# Side-chain recognition between a minibinder and a Holliday junction resolvase

The target, a Holliday junction resolvase: MFSNKKGYRVERKIRLMLSESGWHVIRSGGSLGEYDLIAFKRKKCVFFQVKSTSKKSLYYYGYSKPSFFGFPFLLVVDFGYGNIRILKPKKRVRSTEGEKFKEYLRKNT

The starting binder, 82 residues long: GKKVFERLRKIAKEMIKAVAKDVKNPKLRKEFLRRAGKHLDKFVRESKKAGFKTEATKKAFKNFLDDLAAVIEEIMELDRKA

The predicted pose of the binder on its target:
Amino acid sequence: MFSNKKGYRVERKIRLMLSESGWHVIRSGGSLGEYDLIAFKRKKCVFFQVKSTSKKSLYYYGYSKPSFFGFPFLLVVDFGYGNIRILKPKKRVRSTEGEKFKEYLRKNT
Amino acid sequence: GKKVFERLRKIAKEMIKAVAKDVKNPKLRKEFLRRAGKHLDKFVRESKKAGFKTEATKKAFKNFLDDLAAVIEEIMELDRKA
């Protein structure tokens, strides 16, 4: 998986937010693969790809199916300034699309 | 496919490791690893019995998640009280 200092910091932030919400979180194990994180708890498992951008839109060309091994696959995009969005993967993600990540976490605690 | 199985098996092992790190009491951590290990073995057996067919392997993995979650809930409750 590509990892630069900014991308690593964003991924770590998302991982900590998930952990604080009661999820057990695993980082991708060295695969240049479809996901960055797995979060799980009783009967739930969700695969996440984490992205960040300073722009109003993110163009995403990665794994595009809404599921992975029969579990949800979701894109988490940090647009900066506390604006973190989560949604099913799509090619263009605007900073106003999807659900706010904190609301997602509250609903799934 | 066997590739799906190997990826899910690796994920299952990492799940067990991640939870074990959160168990504070050493005796409870050892017990967690023992019970979780048995559930991992069951996942492997079910997948192998089904010839590593993708859908059967996914089902076995879902069963593993249920089994693992039950162990986590029991062990973490005891770890909090210890």

The site combines strands carrying target H24, I26, I38, F40, C45 and F47 with loops carrying E34, R42, K43, F69 and F71. Binder helix 1 initially reaches from target F69 to I26, while helix 3 runs from target F71 past F40 to H24.

All structures and binding outcomes here come from computation, not measurement. Each mutant is built on and compared with the baseline, the best design up to that point.

## The borders of the site

The A18R/K62M mutant looks, in prediction, like a better binder than the baseline. In helix 1, A18 only grazes target I26, whereas R18 lies against it and hydrogen-bonds to the target S28 backbone, despite the like charge of target R27 nearby. In helix 3, K62 rests on target F71, while M62 settles against target K43, K44 and C45. An uncharged side chain plausibly suits these lysine neighbours, but neither mutation can be credited alone. Both carry forward.

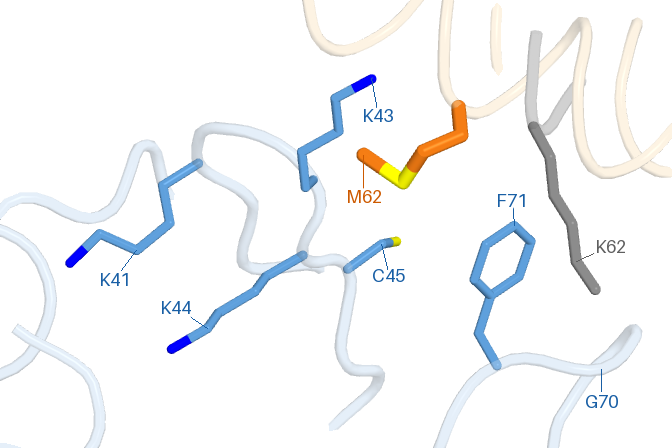
K62M, with the old side chain gray, the new one orange, and target K41, K43, K44, C45, G70 and F71 blue. Throughout, dashed lines are the polar contacts of just the one model drawn; a bond that most other predictions lack is treated as absent in the text.

Swap in A70D and the binder ends up with stronger predicted binding. A70, in helix 3, has no steady partner. D70 forms a salt bridge with target R42, as does binder D66, suggesting that negative charge suits this basic loop. D70 joins the baseline.

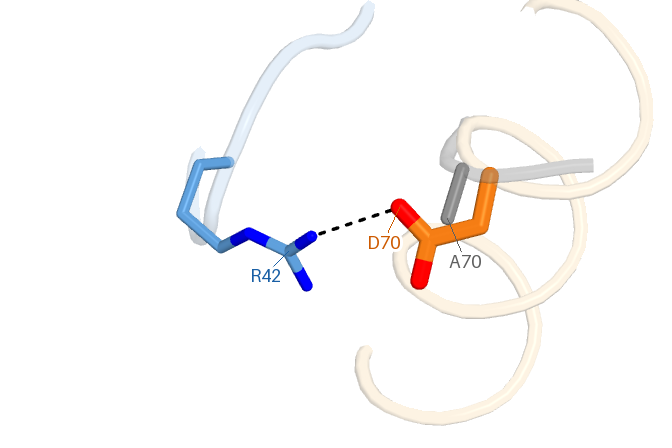
A70D beside target R42.

Per the model, E73A probably impairs recognition of the target. In the baseline, E73 of helix 3 leans on target H24 and hydrogen-bonds to it. Alanine is too short to keep that contact and has no polar tip, which may account for the cost. E73 stays.

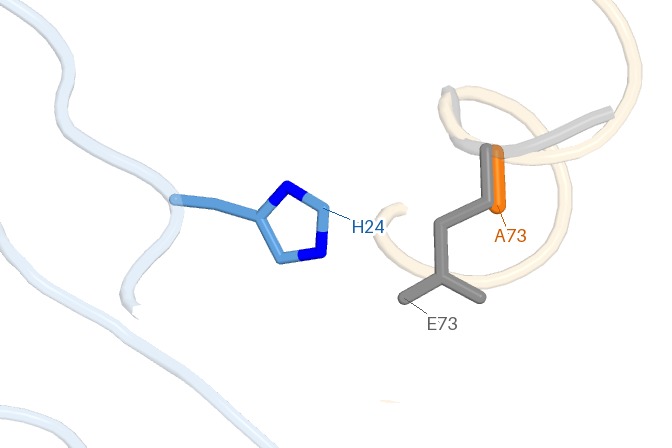
E73A beside target H24.

## Along helix 1

The predicted effect of K10R on binding is neutral. The charge is conserved, and neither side chain holds a steady contact with the target. K10 is retained.

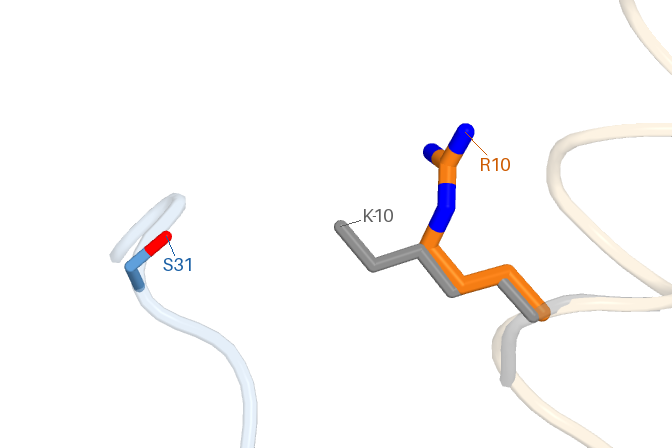
K10R near target S31.

For the E14N/M15A mutant, computed binding is stronger than that of the baseline. E14 merely brushes target G29, S31 and Y35, while the shorter, neutral N14 hydrogen-bonds to the backbone of target R27. M15 spans target I26, I38 and F40, but A15 touches only I26. The new bond may outweigh the lost nonpolar contact, though the mutations are not tested separately. Both enter the baseline.

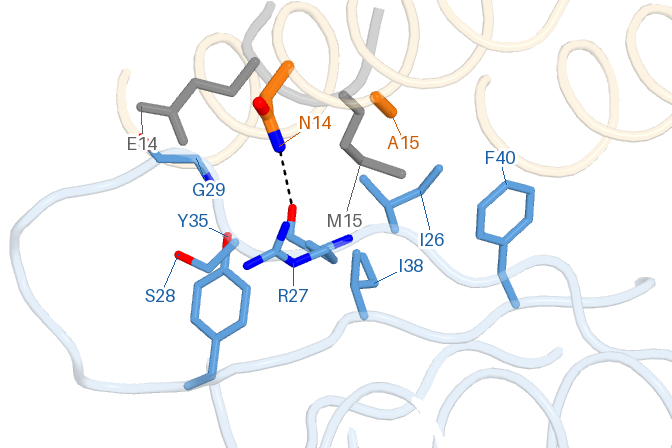
E14N and M15A with target I26, R27, S28, G29, Y35, I38 and F40.

## Around target F40, and the end of binder helix 2

L65M is likely, by prediction, detrimental to binding relative to the baseline. L65 of helix 3 fits against target F40 and C45. Methionine keeps only F40, and binder F61 loses touch with target I38. Both side chains are nonpolar, so leucine's shape is probably what matters. L65 stays.

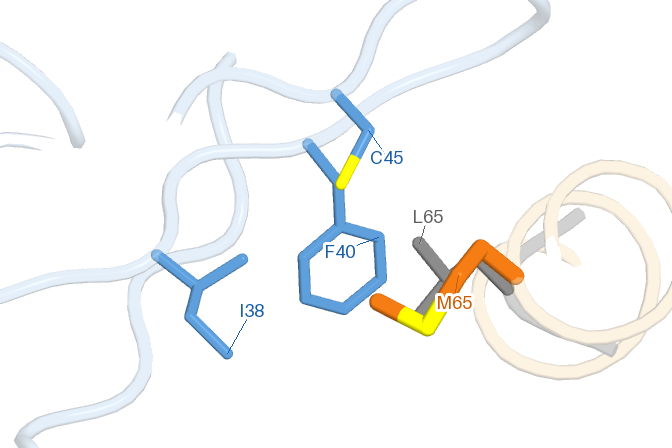
L65M with target I38, F40 and C45.

The N25H/P26A mutant looks like neither a better nor a worse binder in the model. Binder positions 25 and 26, where a loop enters helix 2, have no steady target contact before or after. The baseline is unchanged.

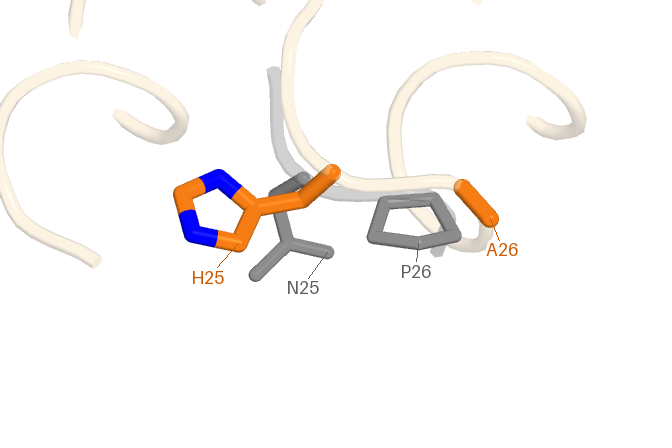
N25H and P26A, with no target residue close enough to be drawn.

Swap in A15I and E73Q, and the binder is expected to bind much like the baseline. I15 extends alanine's contact with target I26 to I38 and F40, while Q73 gives up glutamate's hold on target H24. A gain may offset a loss, but the pair cannot establish that. Neither is adopted.

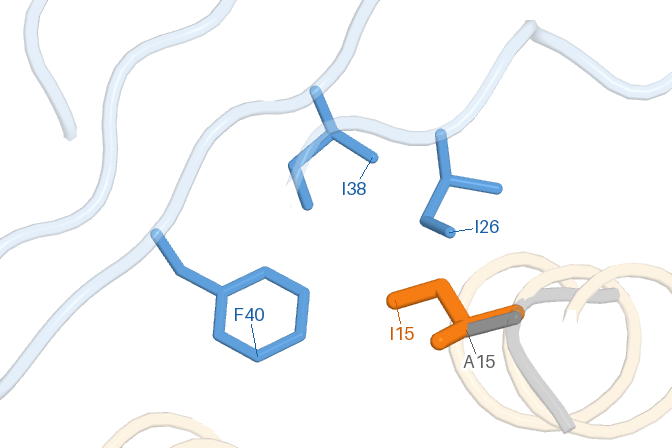
A15I with target I26, I38 and F40.

Per the model, A69S probably leaves recognition intact. A69 of helix 3 sits against target F40, whereas serine only skims F40 and H24. Either small side chain appears acceptable, and alanine remains.

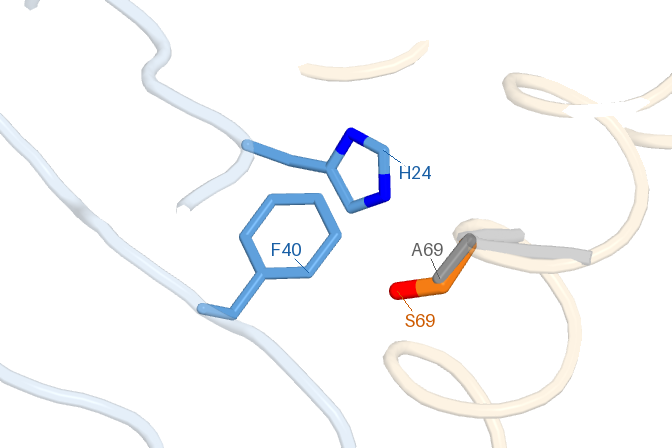
A69S with target H24 and F40.

## The target strands and the F69 loop

The computed effect of R18K/L65V on binding is strongly detrimental. K18 keeps target I26 but loses arginine's contact with R27 and its hydrogen bonds to the R27 and S28 backbone. Binder N14 loses its backbone bond too. The shorter V65 retains target F40 but not C45, and binder F61 leaves target I38. Both helices lose contacts, so the blame cannot be apportioned. The mutant is set aside.

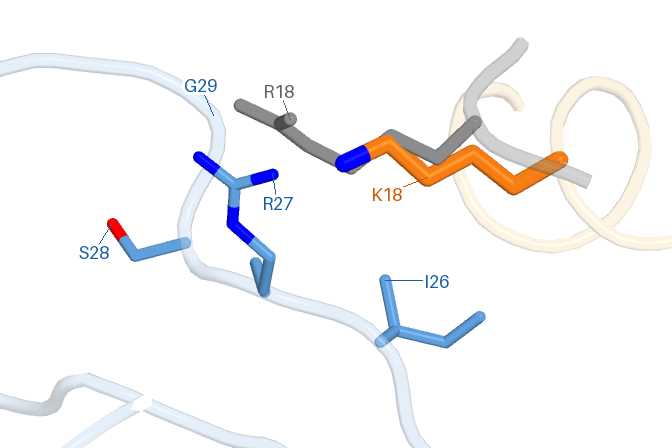
R18K with target I26, R27, S28 and G29.

For I11V/L65F, modelled binding is far weaker than that of the baseline. I11 of helix 1 lies against target Y35 and F47, while the smaller valine meets I38 instead. The bulky F65 keeps target F40 but misses C45, and binder F61 again parts from target I38. These last losses recur with every replacement of L65, pointing to a close fit for leucine, although V11 may also contribute. Neither mutation is kept.

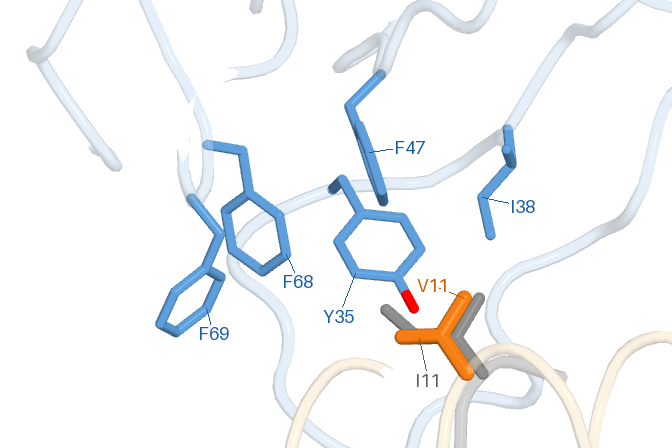
I11V with target Y35, I38, F47, F68 and F69.

A15M/M62K, which restores two starting residues, is predicted to be highly detrimental relative to the baseline. M15 adds target I38 to its contact with I26. K62 keeps target F71 and meets G70, but abandons methionine's partners K43, K44 and C45. The binder shifts, with its V4 and R7 leaving target F69 and its I11 leaving target F47. Repulsion between lysines is a plausible cause, though M15 may share responsibility. A15 and M62 stay.

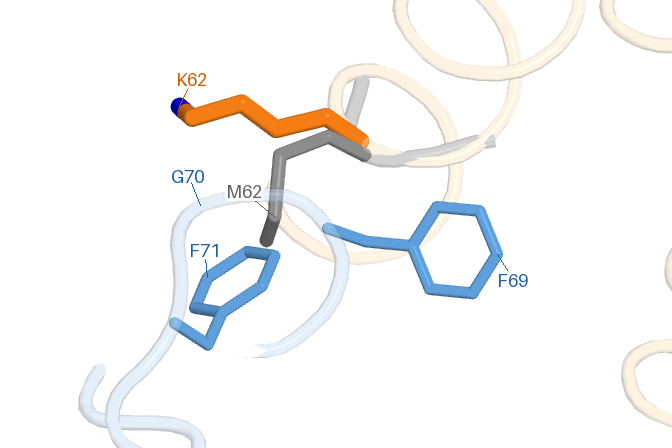
M62K with target F69, G70 and F71, the old binder laid onto the new pose.

The R18E/K58N mutant looks computationally like an equal of the baseline. E18 keeps target I26 and drops arginine's backbone bonds, but also removes the like charge beside target R27. In helix 3, K58 lies along target F69 and G70, whereas N58 hydrogen-bonds to the F69 backbone. Binder N14 gains a bond to the target S28 backbone. These changes may compensate for each other, and arginine's bonds appear dispensable in this setting. The baseline stands.

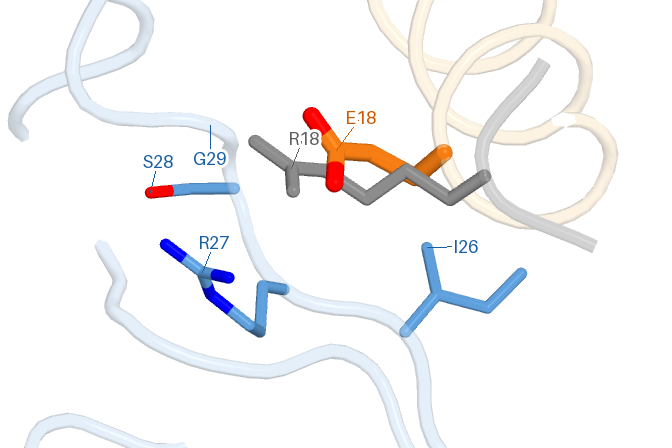
R18E with target I26, R27, S28 and G29.

## Along helix 3

Swap in N63D and the binder is predicted to bind just like the baseline. Both side chains only graze target K43, so the added negative charge finds no firm partner. N63 remains.

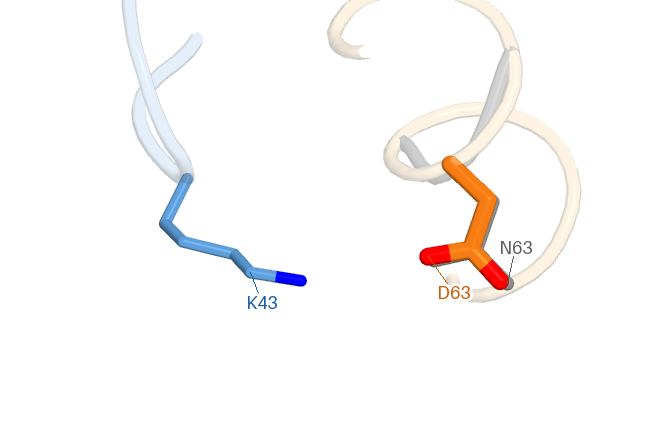
N63D near target K43.

Per the model, F61E probably impairs recognition severely. F61 nestles against target I38 and F71, while glutamate leaves both and touches F69. The binder moves, and helix 1 loses its contacts from V4 and R7 to target F69 and from I11 to target F47. A carboxylate is presumably a poor substitute for an aromatic ring on so nonpolar a surface. F61 stays.

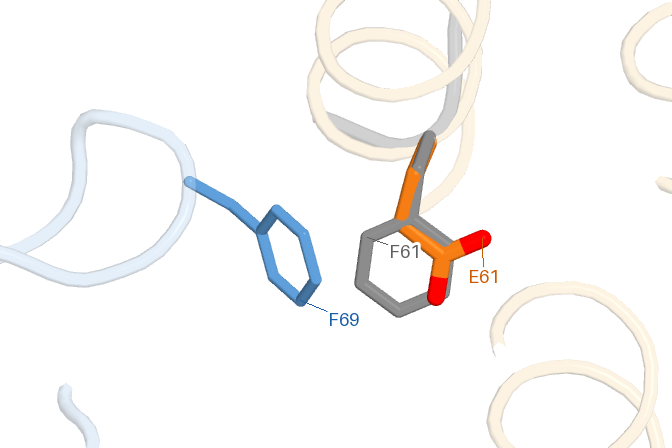
F61E with target F69, the old binder laid onto the new pose.

The modelled effect of I72Y on binding is strongly unfavorable. Both residues touch target H24, so the local contact does not explain the result. In helix 1, R18 no longer rests on target I26 and R27, while A15 gains target F40 and I11 gains target I38. The larger ring may disturb how the helices sit together on the target. I72 is retained.

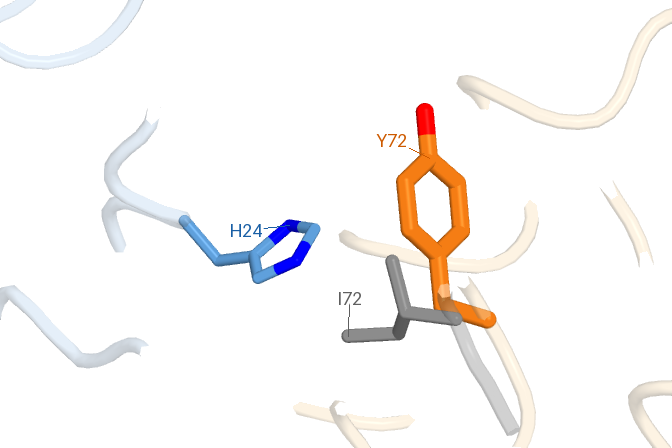
I72Y with target H24, the old binder laid onto the new pose.

N63E is likely neutral for binding relative to the baseline, according to the prediction. Glutamate loses even asparagine's faint contact with target K43 and forms no salt bridge. It is not adopted.

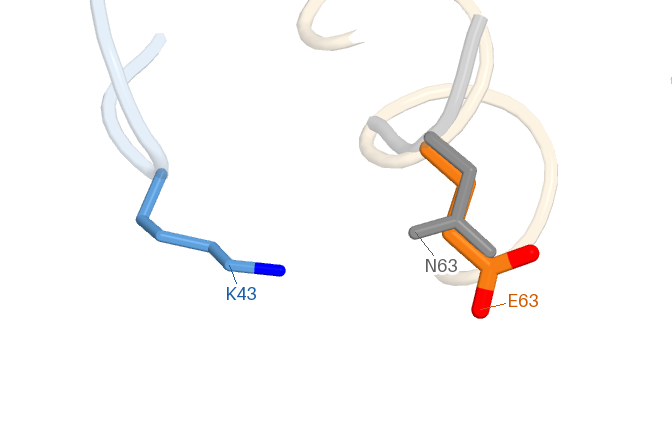
N63E near target K43.

## The assembled interface

The best design overall carries E14N, M15A, A18R, K62M and A70D. It is predicted to bind far better than the starting design, with a confidently modelled interface.

Its sequence: GKKVFERLRKIAKNAIKRVAKDVKNPKLRKEFLRRAGKHLDKFVRESKKAGFKTEATKKAFMNFLDDLADVIEEIMELDRKA

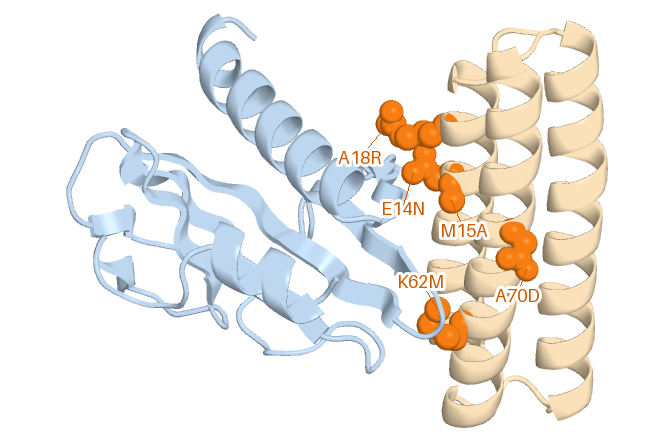
The whole final complex, with the target pale blue, the binder pale orange and side chains that differ from the start as orange spheres.

## What the target asks of a binder

The predictions favor a closely fitted nonpolar core on helix 3: aromatic F61 against target I38 and F71, leucine at 65 against target F40 and C45, and uncharged M62 beside target K43 and K44. Small residues suit position 69, and isoleucine suits 72.

On helix 1, the favored design sets V4, R7 and L8 against target F69, pairs R7 with target E34, and fits I11 against target Y35 and F47. N14 and R18 bond to the target backbone around R27, with A15 on target I26. Positions 15 and 18 accept alternatives in certain combinations.

At the border, the predictions favor E73 against target H24 and acidic residues near the target's basic loop. D70 helps when introduced, although its bridge to target R42 is not a steady feature of the final model, where binder D66 pairs with target K43. Acid at position 63 brings no predicted gain, nor do the mutations tried at 10, 25 and 26.

The changes to avoid, on these predictions, are negative charge at 61, a bulky ring at 72, truncation of E73 and reshaping of L65. Lysine at 62 and valine at 11 also warrant caution, though each is tested only alongside another mutation.